The surface this binder covers is a patch of helices and loops on a DUF4065 domain-containing protein from Spiroplasma, where aromatic side chains sit among aliphatic and polar ones. All structures and binding effects here are computed, not measured, and may be mistaken.

The target sequence is: MKCKGIKIEDFLYLLLDENYKIQKKLEINNEEIFGMTNLQIQKLMYFIEGLFMAKFNKKIIKEKYKAWTYGPVLEELYFLLRKNGKSYIEKDNLENFNEIKIHEIEKKFTNEELEFIERVFIYFSKYSAFELVSLSHIEGPWKETKNNEEINNDKMLYYFQEKLNQIEQLI

The 78-residue minibinder starts as: QEFEEFFRELKDMFEAEGPELERLLRRMEEDPDISPEDEEKIKYFLKILKKVQSGEATEQELEGFFYALVEFLPRFRQ

Computed backbone of the complex, before any changes:
Amino acid sequence: MKCKGIKIEDFLYLLLDENYKIQKKLEINNEEIFGMTNLQIQKLMYFIEGLFMAKFNKKIIKEKYKAWTYGPVLEELYFLLRKNGKSYIEKDNLENFNEIKIHEIEKKFTNEELEFIERVFIYFSKYSAFELVSLSHIEGPWKETKNNEEINNDKMLYYFQEKLNQIEQLI
Amino acid sequence: QEFEEFFRELKDMFEAEGPELERLLRRMEEDPDISPEDEEKIKYFLKILKKVQSGEATEQELEGFFYALVEFLPRFRQ
């Protein structure tokens, strides 16, 4: 399977930008724009990657997701985000975030791919981190992967092809 | 190492995600179509969540609570 070759950090920046834009569009009161927790980010990346694989027959990142107790995670990213100790990760808290960087990341995708990522993000962002953990546990390839082993790409593709058929009209 | 790291990570997760989990459980509790069985289970979850947040939950309670939540929560999104 081909891969876009997006760096994990760039995928993170893309999702944080999507979160900001969606909250701004929804006019979520005069209250603050909330970041995402580490666990929420891990699950959103997993579901977006899997559905992207199903839709475009391509991976976003080269790395594989590991089967942890909390469901699929990108181990390297988990420890990177935990290192800074913040409960919520926001784009405005990242030193190197800017519109030029986001634009450079977006240029690596077609418009169709970006629109799909946004629609999948909107669909799953309504779930809490615990709900996303639950979904990853009762469905799909995490369940068939030994703890702390890498989740197989073919199992992800198979599961997410079925998942996409179920939800494509809703996203 | 494995068991201590596991329970430490569960504790950290409930600490970080506890407020959102409480809000979710209370919203489910207020569902007019909730079964009496599910309503009692949610009340139990809220009680245990309080115990976890205060640091008073045993490792057995923490583990049991986690797996019970994972099994229970998907039923409300279908």

Are F6H in helix 1 and L10Y in helix 2 neutral changes for a starting binder whose contacts cannot be reliably modelled? No, they are predicted to be beneficial, and this candidate becomes the working design. H6 rests on target F79, and Y10 on target T69 and Y70. These rings may help seat the binder, though neither mutation can be credited alone.

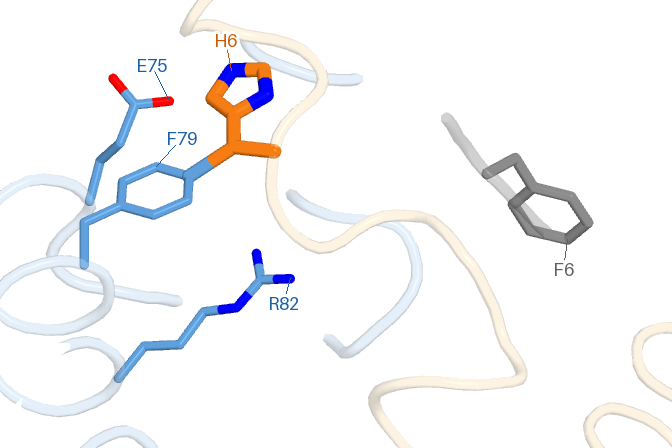
F6H near target E75, F79 and R82, with the old binder overlaid on the new pose, the old side chain gray, the new one orange and target residues blue. Each close-up shows one of several predicted models, with close polar atoms joined by dashes; a bond that most other predictions lack is treated as absent in the text.

How would binding shift with F66L, replacing a helix 4 ring that lies against target T69, Y70, V133 and H137? It would probably not shift, so F66 stays. Leucine keeps T69 and Y70 and trades the others for F130, suggesting that a sizeable hydrophobic side chain can stand in for the ring.

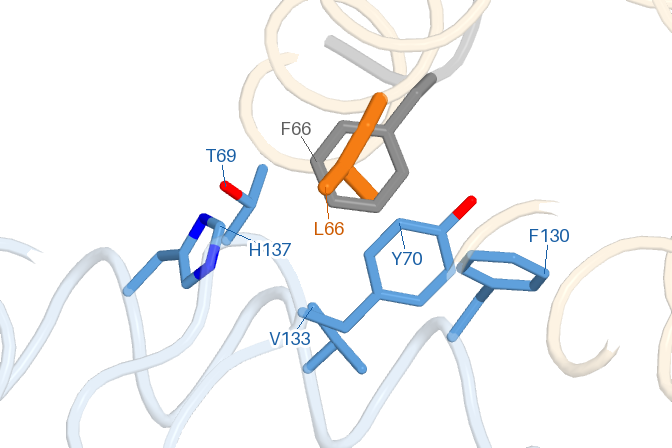
F66L beside target T69, Y70, F130, V133 and H137.

In helix 4, V70 touches target S134 and H137, with a backbone hydrogen bond to S134, while L73 meets target F130 and E131. Would V70S with L73I improve the working design? No, the prediction is a setback, and both are dropped. The binder no longer has a dependable pose. Serine's polarity or isoleucine's different branching could be spoiling the fit.

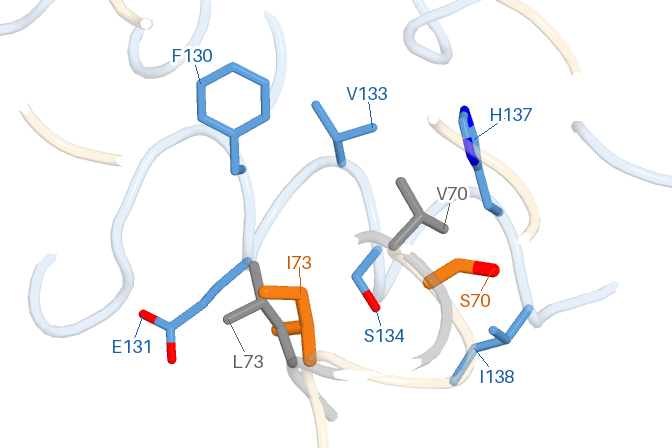
V70S and L73I near target F130, E131, S134 and H137.

Does E17L make the binder bind better, given that this helix 2 glutamate hydrogen bonds to target T37 and nestles against T37, L39 and F130? No, predicted binding is far worse, and E17 stays. The pose becomes uncertain, plausibly because leucine cannot supply a hydrogen bond that positions the helix.

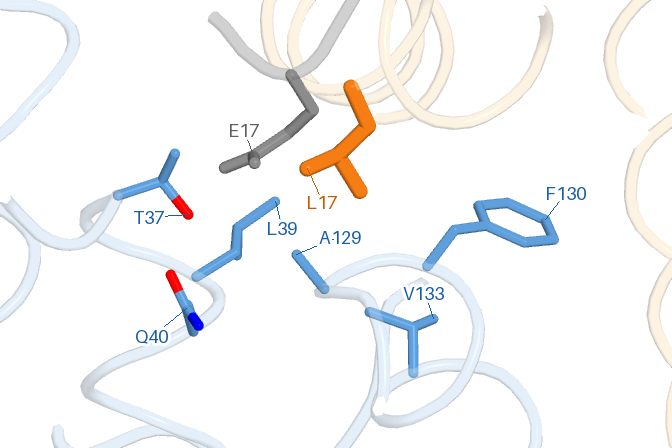
E17L beside target T37, L39 and F130.

Would you expect V70I, P74A and R77L to help? In helix 4, V70 meets target S134 and H137, and P74 meets target S134 and I138. In the loop beyond, R77 touches target Y127 and forms a salt bridge with E131. Together, the mutations should help greatly, and all enter the working design. I70 adds target V133, A74 keeps I138 and makes a backbone hydrogen bond to S134, and L77 lies across Y127, E131, S134 and L135. Broader nonpolar packing may outweigh the lost salt bridge, and removing proline may steady the helix, but their shares are unknown.

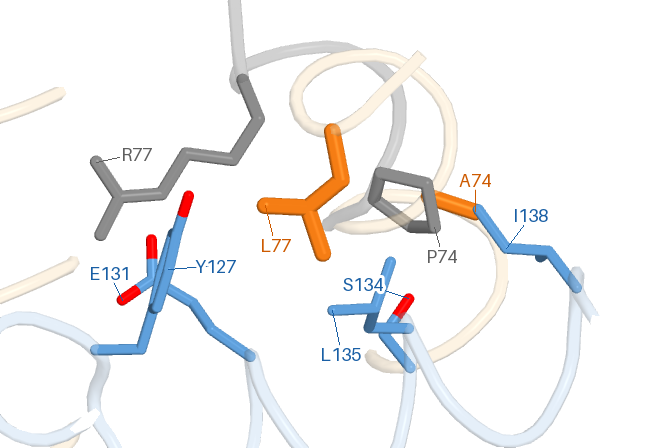
R77L and P74A near target Y127, E131, S134, L135 and I138, with the old binder overlaid on the new pose.

Is F3P neutral, since this loop phenylalanine has no lasting hold on the target? No, it is modelled as beneficial and is kept. Proline makes no lasting contact either, but binder F7 now reaches target W68. The effect may be indirect, through a stiffer start to the chain.

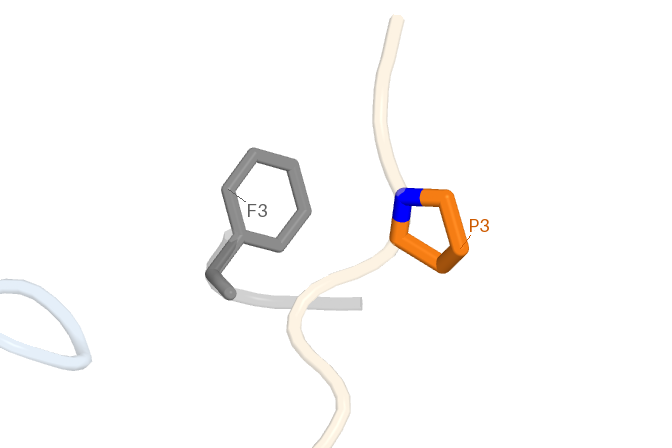
F3P, with the old binder overlaid on the new pose and no target residue near enough to draw.

How would binding shift with E20A, when this helix 2 glutamate touches target S128 and A129 and hydrogen bonds to the A129 backbone? It would probably hold level, and E20 remains. Alanine touches target Y88 instead, while binder R23 gains a salt bridge with target E32. The lost hydrogen bond seems dispensable, or is offset elsewhere.

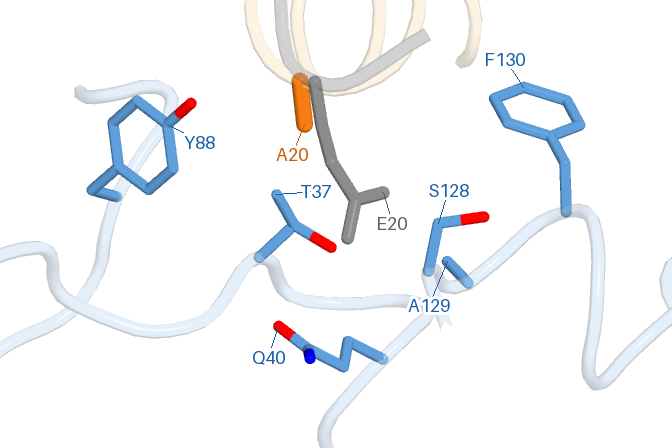
E20A beside target Y88, S128 and A129.

Would F66A improve the working design, in which this helix 4 ring covers target T69, Y70, F130 and V133? No, it is a large predicted setback and is discarded. Alanine reaches only Y70, and binder E17 loses a hydrogen bond to the target L39 backbone. Since leucine is tolerated, hydrophobic bulk appears to matter more than aromaticity.

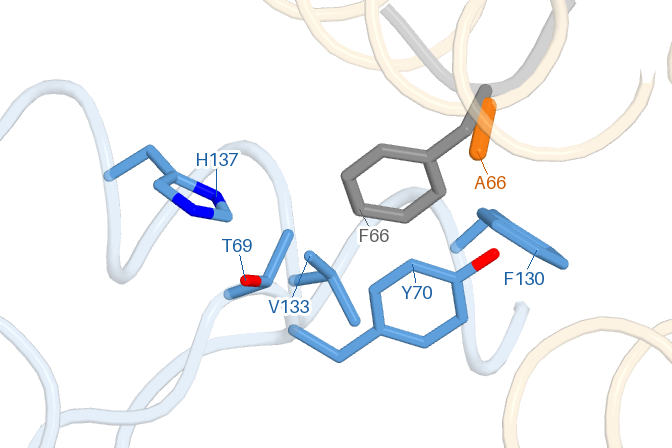
F66A beside target T69, Y70, F130 and V133.

E17 in helix 2 sits against target F130 and hydrogen bonds to target T37 and the L39 backbone, while A68 in helix 4 has no steady partner. Does E17Q with A68E strengthen binding? No, the candidate is predicted to bind worse and is set aside. Q17 keeps the packing and the T37 bond but loses the backbone bond, perhaps because an amide is a weaker acceptor than a carboxylate. E68 finds no partner, though it could still contribute to the decline.

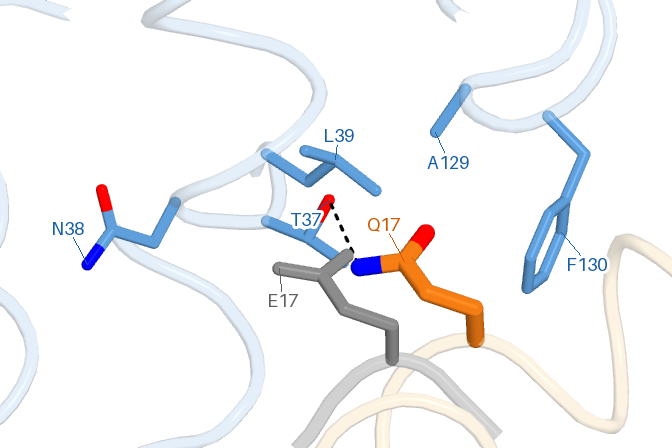
E17Q beside target T37, N38, L39 and F130.

Would you expect H6Y and E9L to help, where H6 in helix 1 touches target W68 and F79, and E9 in the next loop forms a salt bridge with target R82? No, they should hinder engagement, so neither is kept. Y6 hydrogen bonds to target N147, and L9 settles against target W68, Y70 and Y78. These contacts apparently fail to repay the lost ones, though either mutation could be responsible.

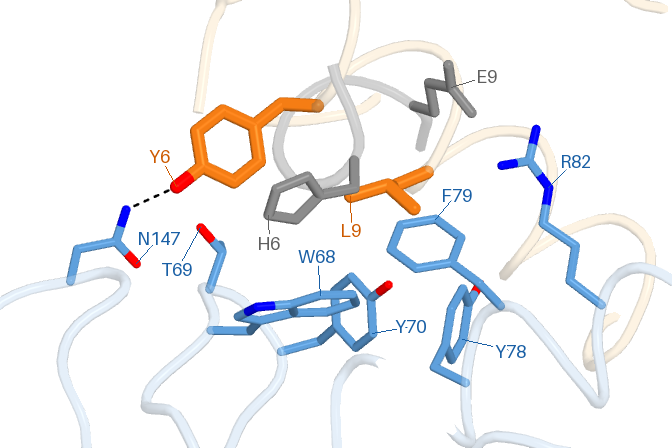
E9L and H6Y near target W68, Y70, Y78, F79, R82 and N147.

Is F7T neutral, replacing a helix 1 ring that leans on target W68, T69 and N148? No, it is computed to be beneficial and joins the working design. Threonine has no steady contact, but binder E17 gains a hydrogen bond to the target N38 backbone and binder F66 regains target H137. Removing the ring may let the binder settle better elsewhere.

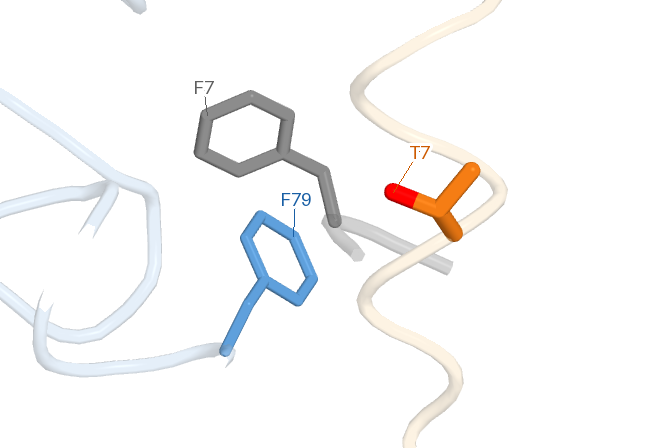
F7T near target F79, with the old binder overlaid on the new pose.

How would binding shift with E17Q alone, now that the glutamate hydrogen bonds to target T37 and the backbones of N38 and L39? It would likely weaken sharply, so E17 stays. Glutamine retains the T37 bond but neither backbone bond, and binder D12 loses its salt bridge with target R82. With size nearly unchanged, the charged acceptor looks like the essential feature.

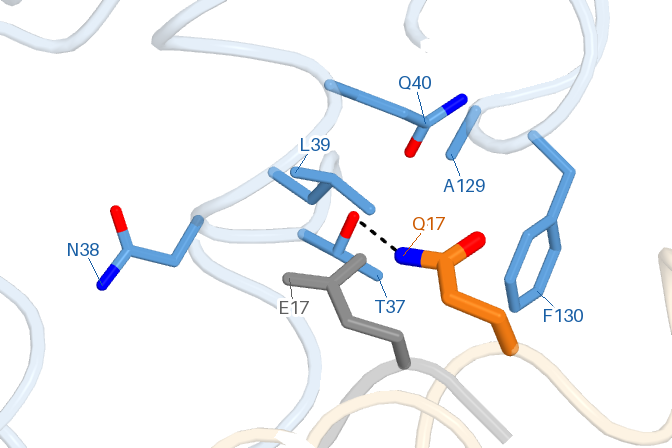
E17Q beside target T37, N38, L39 and A129.

Would L21M with R23K improve the working design, whose helix 2 sets L21 against target F130 and hydrogen bonds R23 to target Y88? No, the model gives a large setback, and both are dropped. M21 still meets F130, but K23 has no lasting partner, and binder E17 loses both bonds to the target backbone. Either mutation may nudge the helix out of place.

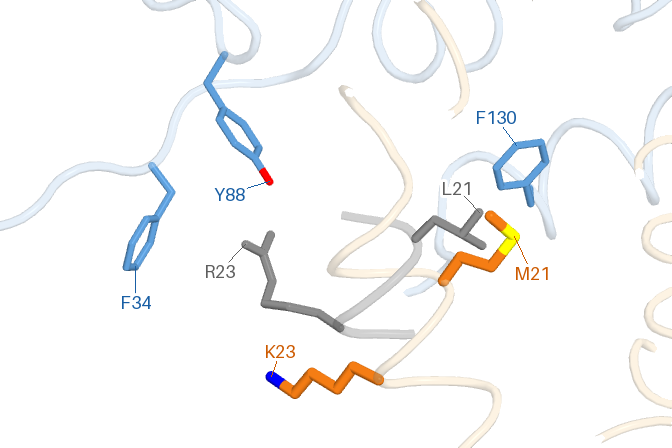
L21M and R23K near target F34, Y88 and F130.

Does Q1G with M13L raise binding, where Q1 at the chain's tip has no steady contact and M13 in helix 2 touches target L39, Y70 and F130? Yes, predicted binding goes up, and both are carried forward. G1 remains free, L13 keeps Y70 and F130, and binder E20 gains target Q40, although binder E17 loses its bond to target N38. Leucine may fit the rings more snugly, but the contacts do not clearly explain the gain.

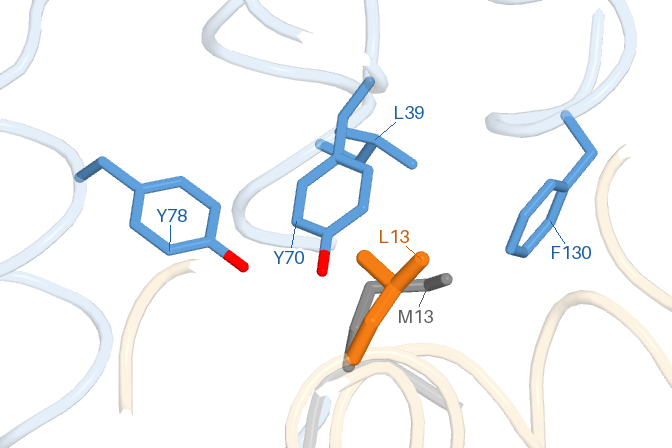
M13L beside target L39, Y70, Y78 and F130.

Would you expect E17P to help, replacing the helix 2 glutamate's hydrogen bonds to target T37 and the L39 backbone? No, it should hinder engagement severely, and it is not kept. Proline touches target T37 and F130 but makes neither bond, and it may also distort the helix.

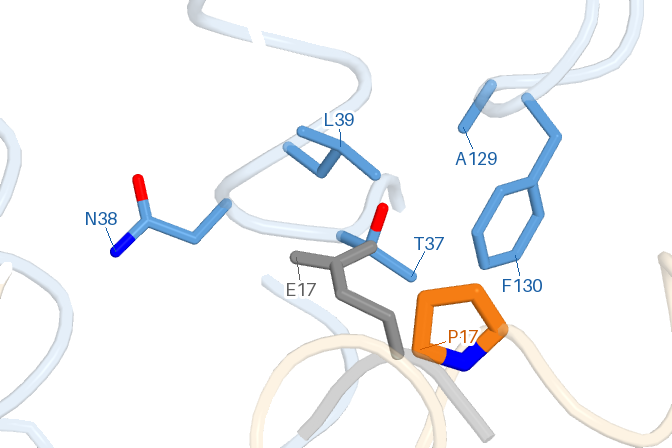
E17P beside target T37, L39 and F130.

The best design overall carries Q1G, F3P, F6H, F7T, L10Y, M13L, V70I, P74A and R77L. It has a confidently modelled interface and is predicted to bind far better than the start.

Its sequence is: GEPEEHTREYKDLFEAEGPELERLLRRMEEDPDISPEDEEKIKYFLKILKKVQSGEATEQELEGFFYALIEFLARFLQ

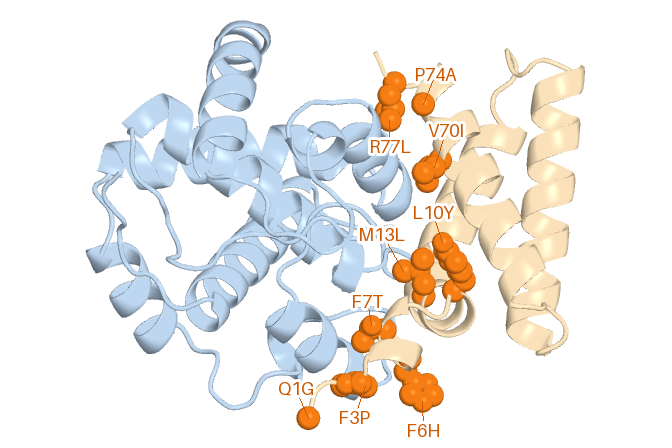
The final complex, with the target pale blue, the binder pale orange and side chains that differ from the start as orange spheres.

For this target, the predictions favor a glutamate at binder position 17, hydrogen bonding to target T37 and the L39 backbone, beside a hydrophobic cluster around target F130. Binder L13, F14, L21, F66, L69 and L73 form that cluster, and position 66 needs bulk, whether phenylalanine or leucine. Binder Y10 covers target T69 and Y70, while I70, A74 and L77, favored as a group, lay nonpolar side chains along the target helix around S134. Proline suits binder position 3, threonine beats phenylalanine at 7, and 20 tolerates alanine.

The predictions argue most strongly against leucine, glutamine or proline at binder position 17, alanine at 66, and L21M with R23K. They also disfavor the pairs V70S with L73I and H6Y with E9L.